How can a small helical protein hold on to a surface where oily side chains lie among charged ones? That is the problem posed by this site on a PapB/FocB family fimbrial expression transcriptional regulator from Pseudomonas. Its mostly helical face mixes aromatic and aliphatic residues with acids and bases.

Target sequence: MSDSKRDLTPGRVDPEQLRRLIGFTGITGEKVIEALHSYFVLGEKQADICRKYGLKKSFVSRKIADINSLSIDIREIAPYYCDHESGS

Starting binder: SKISEEKLEKIIKRIQKRAINNFLDEIIEENGGGSSSEEIEEALEKLKKELKKNIENLKDLVKSFFS

In silico complex, binder last:
């Protein structure tokens, strides 16, 4: 796995971490939040999620990408908040 | 000890912009693109206030990712 992209693995994301990520994305629609849970936590396929919730595939794909991009952003800012000097 | 405060601000603004775009997407999805500019402005102000609150708690979010 390349470590230059910290993508979230579908089906393997902790539900509490996903809820926190969503809080920084401005996503508030219950239907969209359930769709993201189905994808990241339960590992369901996008096509099935779109059918289940009546959402457009492009809309769901963009929300998934936003969550992944946020995860990458969090990793990039971690040194400012987890200021754990490793040198000594 | 590698990334400047300038880069931190840029990343924070990117997070906020993404949140604003998502909020607009939900308005469009809910209303079919028919919301008035006044309704959109009011909703954006509420979103910005919530984002400031969430960023104040960002330290805990970062720790939960690496704990």
């Amino acid at each position: 796995m390349s470590d230059s992209k910290r993508d979230l693995t579908p089906g393997r994301v902790d539900p509490e971490q996903l809820r926190r990520l969503i809080g920084f994305t401005g996503i508030t629609g219950e239907k969209v939040i359930e769709a993201l849970h189905s994808y990241f936590v339960l590992g369901e396929k996008q096509a099935d999620i779109c059918r289940k919730y009546g959402l457009k595939k492009s809309f769901v794909s963009r929300k998934i990408a936003d969550i992944n991009s946020l995860s990458i952003d969090i990793r990039e800012i971690a040194p400012y908040y987890c200021d754990h000097e490793s040198g000594s | 000890s590698k990334i400047s405060e300038e880069k931190l601000e840029k990343i924070i603004k990117r997070i906020q912009k993404r949140a604003i775009n998502n909020f607009l997407d939900e308005i469009i999805e809910e209303n079919g693109g028919g919301s008035s500019s006044e309704e959109i402005e009011e909703a954006l102000e509420k979103l910005k206030k919530e984002l400031k609150k969430n960023i104040e708690n960002l330290k805990d979010l970062v720790k939960s990712f690496f704990s």

The binder has two helices. The first runs past target residues including Asp73, Thr25 and Lys63, and the second past target Phe24, Ile74 and Tyr81. Every structure here, and every gain, loss or tie, is a computed estimate rather than a measurement. Each design changes the best binder so far, called the incumbent.

## Design 1: position 47

What does L47F do in the second helix, where Leu47 only grazes target Gly26?

The predicted effect is positive, and this becomes the incumbent. Phe47 rests against Gly26. Glycine leaves its backbone exposed, and a broad ring probably covers it better than leucine can.

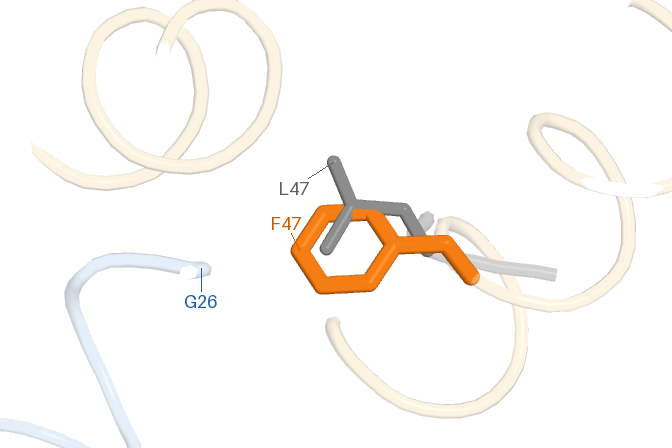
L47F beside target Gly26, with the old side chain gray, the new one orange and the target's residues blue. Only one of the repeated predictions is pictured each time, with dashes for its possible hydrogen bonds; the discussion ignores those that don't recur across predictions.

## Design 2: positions 14 and 19

In the first helix, Arg14 forms salt bridges with target Asp73 and Glu76, and Ala19 touches target Thr25. What follows from R14H+A19T?

Predicted affinity falls sharply, and the incumbent stays. The binder cannot be placed reliably, so its new contacts are unknown. Histidine is shorter than arginine and mostly uncharged, while branched threonine might crowd alanine's spot. Either could contribute.

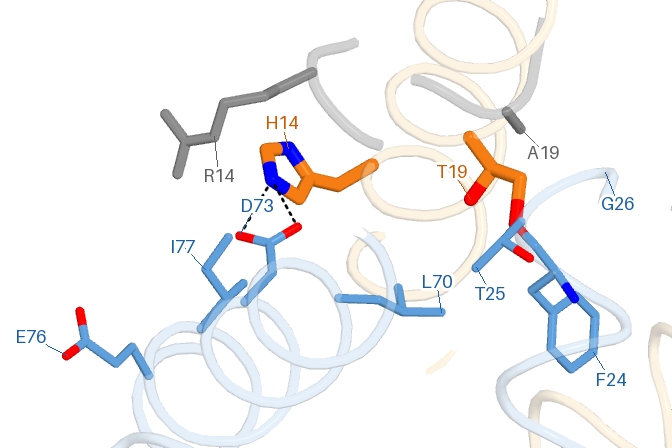
R14H+A19T with target Thr25, Asp73, Glu76 and their neighbours.

## Design 3: positions 4 and 47

How does S4R+F47D fare, given that Ser4 touches target Tyr80 and hydrogen-bonds to it through the backbone, while Phe47 covers target Gly26?

It ranks worse and is dropped. Arg4 keeps the Tyr80 contacts and adds a hydrogen bond to the backbone of target Pro79, but Asp47 finds no lasting partner. Losing the ring is the likelier cause, in keeping with design 1.

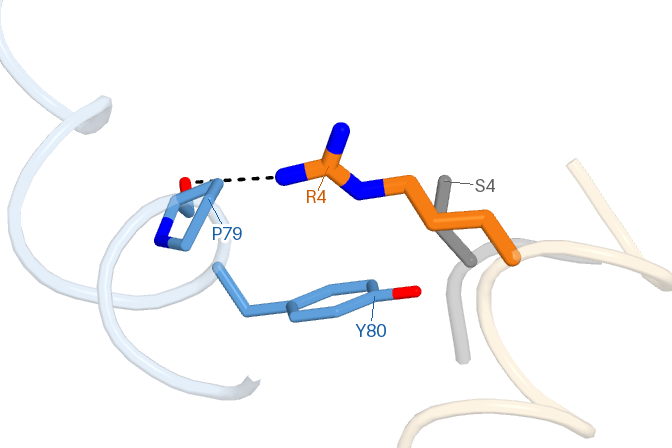
S4R near target Pro79 and Tyr80.

## Design 4: positions 11 and 14

Ile11 lies against target Asp73, Glu76 and Ile77, and Arg14 pairs with both of those acids. What about I11M+R14H?

The modelled interaction gets weaker, so neither change is kept. Met11 retains Glu76 and Ile77, while His14 only brushes Asp73. Both histidine designs do poorly, which suggests that these acids prefer a long cation, though neither isolates that change.

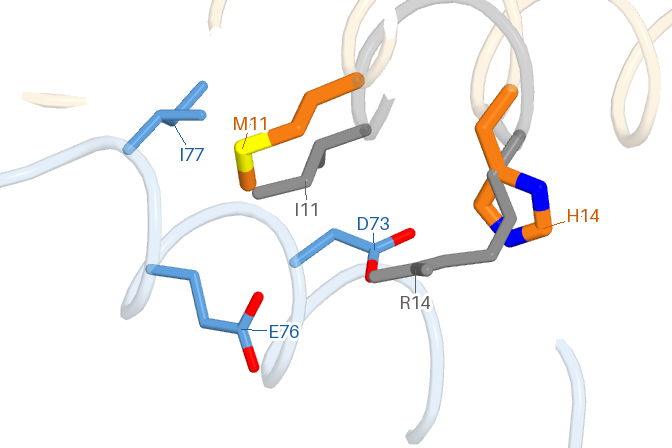
I11M+R14H facing target Asp73, Glu76 and Ile77.

## Design 5: positions 23 and 66

Phe23 sits at the fringe of target Gly26, and Phe66, in the binder's tail, meets target Arg75 and Ala78. Does F23K+F66W make a difference?

Predicted binding is essentially unchanged, and the incumbent remains. Lys23 skims target Gly26 and Thr28, and Trp66 keeps only Ala78. The larger ring seems to find no extra surface, although opposing effects could cancel.

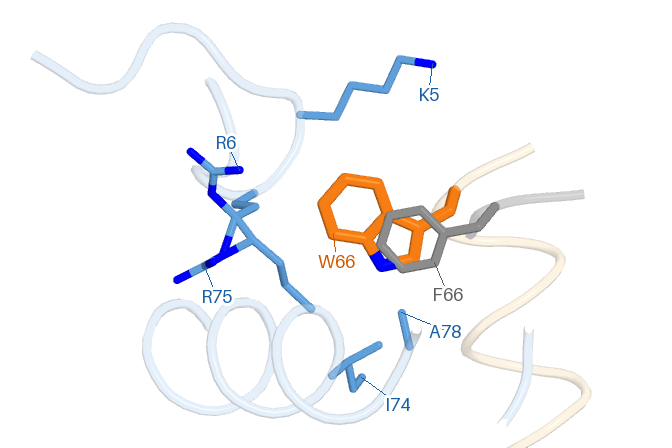
F66W near target Ile74, Arg75 and Ala78.

## Design 6: positions 26 and 66

Glu26 touches target Ile27 and Thr28 and hydrogen-bonds to Thr28 and Gly29 in that loop. Phe66 still meets target Arg75 and Ala78. Where does E26Y+F66Y lead?

Predicted affinity rises, and both tyrosines are carried forward. Tyr26 leans on Thr28 and Tyr66 on Ala78. With fewer interactions than before, the contacts do not explain the gain, and neither change can claim it alone.

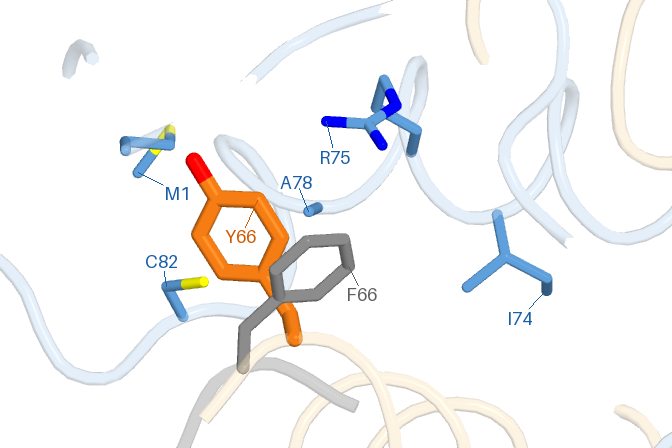
F66Y with target Ile74, Arg75, Ala78 and Cys82.

## Design 7: positions 15 and 25

What happens with I15L+D25A, when Ile15 rests on target Leu70 and Asp73, and Asp25 forms salt bridges with target Arg62 and Lys63?

The predicted effect is strongly negative, and the pair is discarded. Leu15 keeps the same partners, but Ala25 has none. Removing the acid from two basic neighbours is the probable cost, although leucine's different shape may also matter.

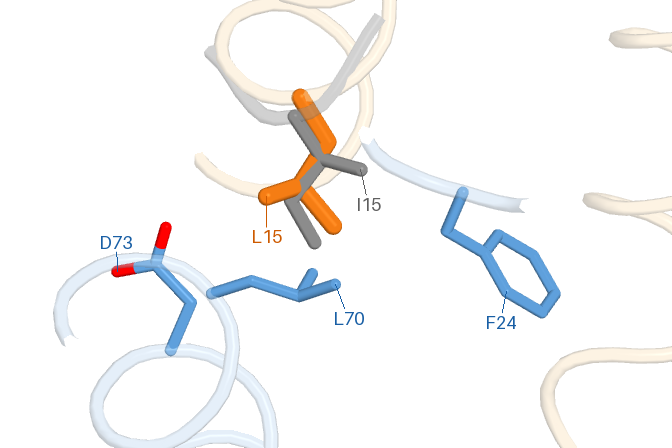
I15L among target Phe24, Leu70 and Asp73.

## Design 8: position 7

Lys7, early in the first helix, makes only slight contact with target Glu76. How does K7I compare?

It ranks about level with the incumbent, which is retained. Ile7 reaches target Tyr80, while binder Ala19 loses touch with target Thr25. A new nonpolar contact at this edge appears to be worth little overall.

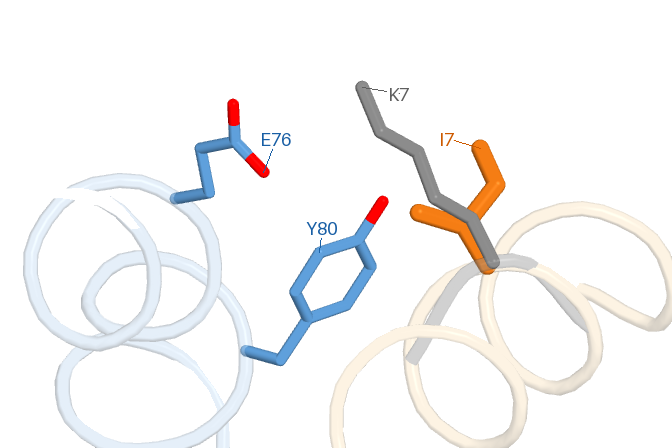
K7I near target Glu76 and Tyr80.

## Design 9: positions 57 and 61

In the second helix, Asn57 hardly reaches target Phe24, while Leu61 nestles against target Arg20, Phe24 and Ile74. What comes of N57G+L61F?

The modelled interaction gets stronger, giving a new incumbent. Phe61 keeps those partners and adds target Gln17 and Leu21, and the backbone of Gly57 hydrogen-bonds to Arg20. Binder Tyr66 also gains a hydrogen bond to Gln17. The ring plausibly fills this hollow more completely, but the two changes share the credit.

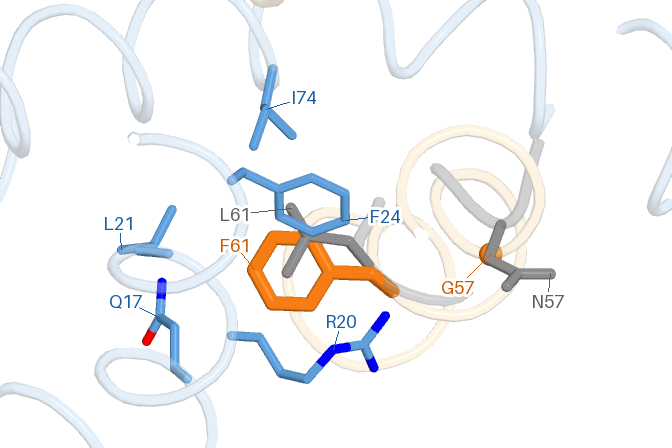
N57G+L61F with target Gln17, Arg20, Leu21, Phe24 and Ile74.

## Design 10: positions 7 and 65

Lys7 now forms a salt bridge with target Glu76, and Phe65 spreads across target Asp14, Glu16 and Gln17. What is the effect of K7A+F65L?

Predicted affinity holds roughly steady, and the changes are not adopted. Ala7 just brushes target Tyr80, and Leu65 keeps only Gln17. The lost contacts may be too exposed to count for much.

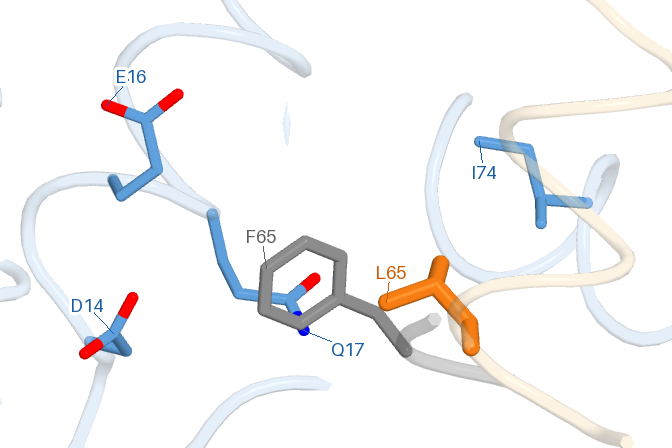
F65L beside target Asp14, Glu16, Gln17 and Ile74.

## Design 11: position 66

Tyr66 hydrogen-bonds to target Gln17 and Ser71 and lies against target Ile74 and Arg75. How does the tail respond to Y66L?

Predicted binding is reduced, so tyrosine stays. Leu66 touches target Arg75 and Ala78 but has no hydroxyl for either hydrogen bond. This single change suggests that the spot now rewards a ring with a polar tip.

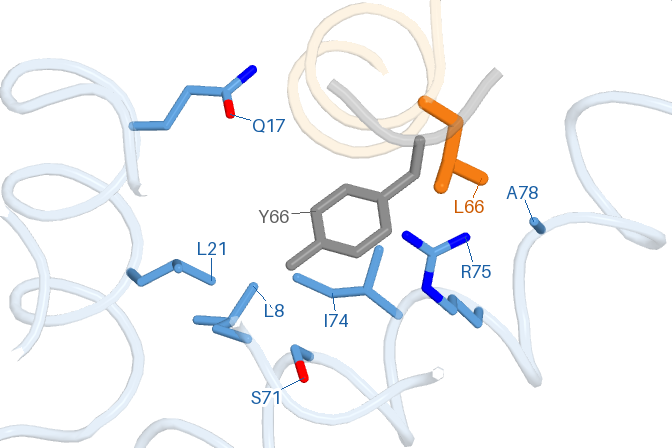
Y66L among target Gln17, Ser71, Ile74, Arg75 and Ala78.

## Design 12: positions 55 and 63

What does I55Y+K63R bring, with Ile55 resting on target Phe24 and Lys63 only skirting target Tyr81, Cys82 and Glu85?

The design ranks worse and is set aside. Arg63 gains a salt bridge with Glu85 and a hydrogen bond to the backbone of Tyr81. However, Tyr55 makes only glancing contact with Phe24, and binder Leu58 loses target Ile74 and Ile77. Poorer nonpolar packing may outweigh the new polar links.

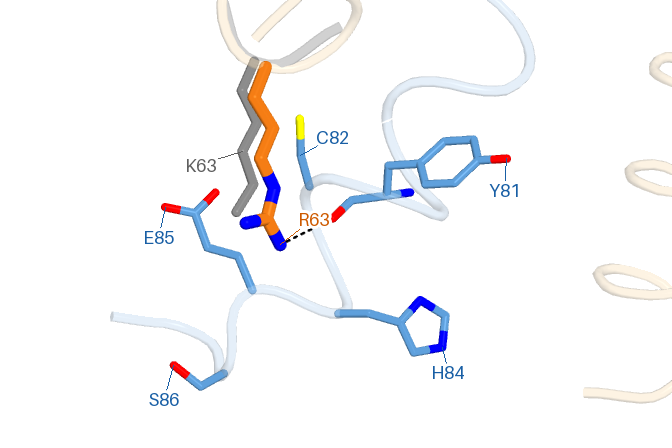
K63R near target Tyr81, Cys82 and Glu85.

## Design 13: positions 18 and 23

Arg18 lies along target Asp66 and Ser69 and forms a salt bridge with target Asp73. Phe23 grazes target Gly26 and Thr28. What results from R18M+F23S?

The modelled interaction gets much weaker, and the incumbent stands. Met18 touches target Thr25 and Asp66 but cannot pair with Asp73, and Ser23 only skims Gly26. The missing charge is a plausible cause, but the loss of the ring cannot be separated from it.

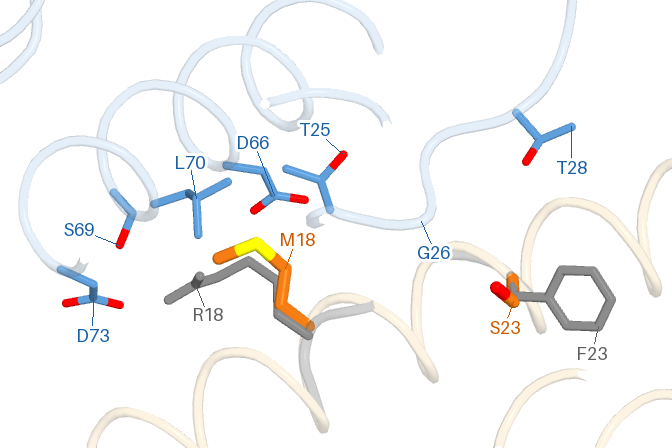
R18M+F23S with target Thr25, Gly26, Asp66, Ser69 and Asp73.

## Design 14: positions 22 and 55

Asn22 hydrogen-bonds to target Lys63, Asp66 and the backbone of Thr25, and touches target Gly26 and Ile27. Ile55 rests on target Phe24. How does N22I+I55M turn out?

Predicted binding is improved, and this design becomes the incumbent. Ile22 fits against Thr25 and Asp66, and Met55 stays on Phe24. The first helix's contacts shift: binder Ile12 and Ile15 gain target Ile77 and Ile74, respectively, while Arg14 loses its salt bridge to target Asp73. Nonpolar packing may repay the lost hydrogen bonds, which would compete with water anyway, but neither change is tested alone.

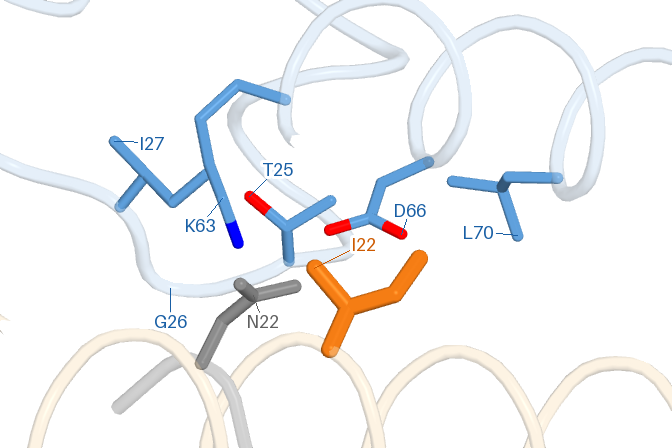
N22I among target Thr25, Gly26, Ile27, Lys63 and Asp66.

## Design 15: position 59

Lys59, in the second helix, lies against target Tyr81. Does K59R matter?

The predicted effect is about neutral, and lysine is kept. Arg59 makes the same contact, probably because either long, basic side chain can lie along the ring.

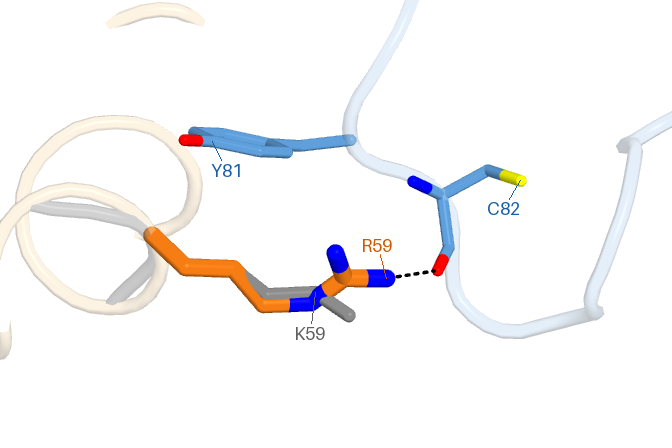
K59R beside target Tyr81 and Cys82.

## Design 16: positions 11 and 20

Ile11 now touches target Glu76, Ile77 and Tyr80, whereas Ile20 has no consistent target partner. What does I11K+I20T do?

Predicted affinity hardly moves, leaving the incumbent in place. Lys11 keeps those neighbours and adds a salt bridge to Glu76, and Thr20 remains out of contact. Lysine's carbon chain may stand in for isoleucine, with the ion pair adding little overall.

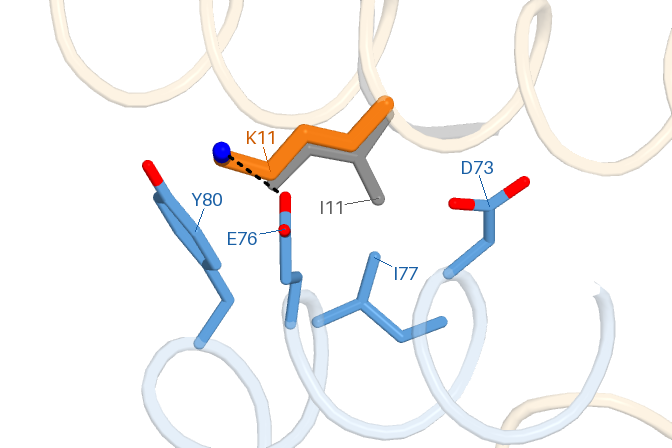
I11K with target Asp73, Glu76, Ile77 and Tyr80.

## Design 17: position 23

In the incumbent, Phe23 sits firmly against target Thr25 and Gly26. What follows from F23L?

Predicted affinity falls steeply, so phenylalanine remains. Leu23 holds Gly26 but not Thr25, and binder Ile12 loses target Ile77. Lysine appeared tolerable here in design 5, when Phe23 was only at the fringe, so the ring may have become important as the interface shifted. The contacts only partly explain so large a drop.

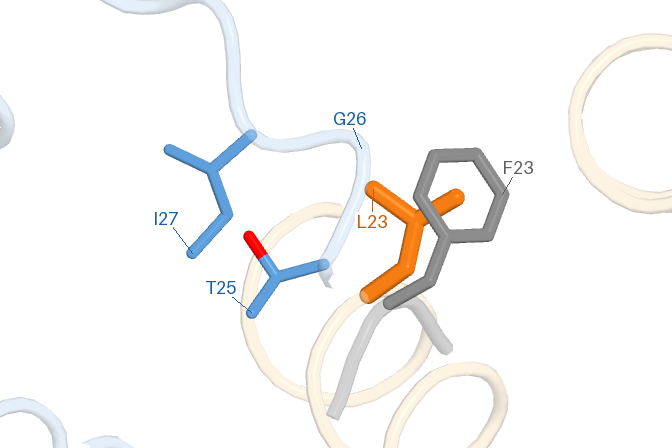
F23L beside target Thr25, Gly26 and Ile27.

## Design 18: positions 51 and 55

Leu51 lightly touches target Phe24, and Met55 presses against it. How does L51K+M55Q fare?

The predicted effect is negative, and the changes are dropped. Neither Lys51 nor Gln55 stays in contact with the target, and binder Phe47 also loses Phe24. Polar side chains are probably poor cover for this aromatic ring.

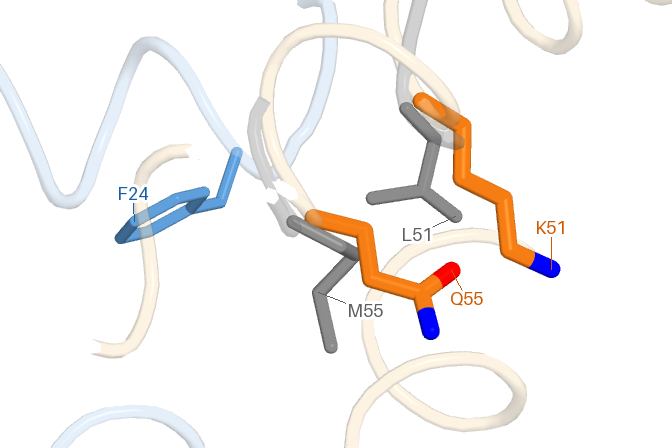
L51K+M55Q around target Phe24.

## The resulting binder

The best overall is design 14, which carries N22I+E26Y+L47F+I55M+N57G+L61F+F66Y. It ranks far better than the start, and its interface is predicted with confidence.

Final binder: SKISEEKLEKIIKRIQKRAINIFLDYIIEENGGGSSSEEIEEALEKFKKELKKNMEGLKDFVKSFYS

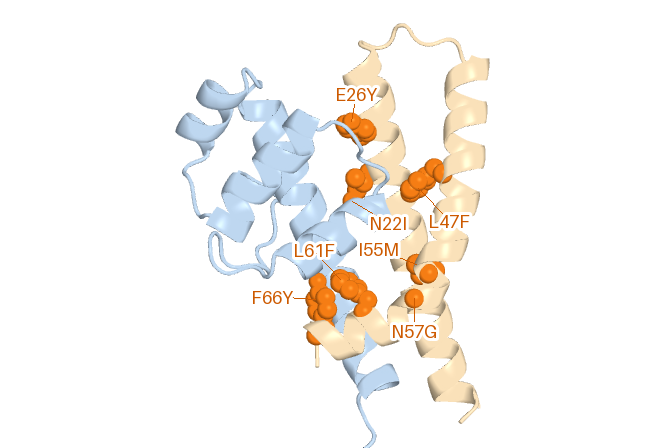
The whole final complex, with the target pale blue, the binder pale orange and side chains that differ from the start shown as orange spheres.

What does this target want from a binder? The predictions favor aromatic rings at binder positions 23 and 47, over target Thr25 and Gly26, and tyrosine at 66, reaching target Gln17 and Ser71. Single changes support these choices. Paired changes point to phenylalanine at 61, between target Leu21, Phe24 and Ile74, nonpolar, non-aromatic side chains at 22, 51 and 55, and tyrosine at 26. Binder Leu8, Leu58 and Val62 provide further nonpolar contact around target Ile77 and Tyr81, though they are never varied.

On evidence that is also paired, the predictions favor keeping Arg14 and Arg18 opposite target Glu76 and Asp73, and Asp25 opposite target Arg62 and Lys63. Positions 7, 11, 59 and 65 appear more forgiving. The modelled results argue against neutralizing those charged anchors, putting polar residues against target Phe24, or replacing the rings at 23, 47 and 66 with leucine.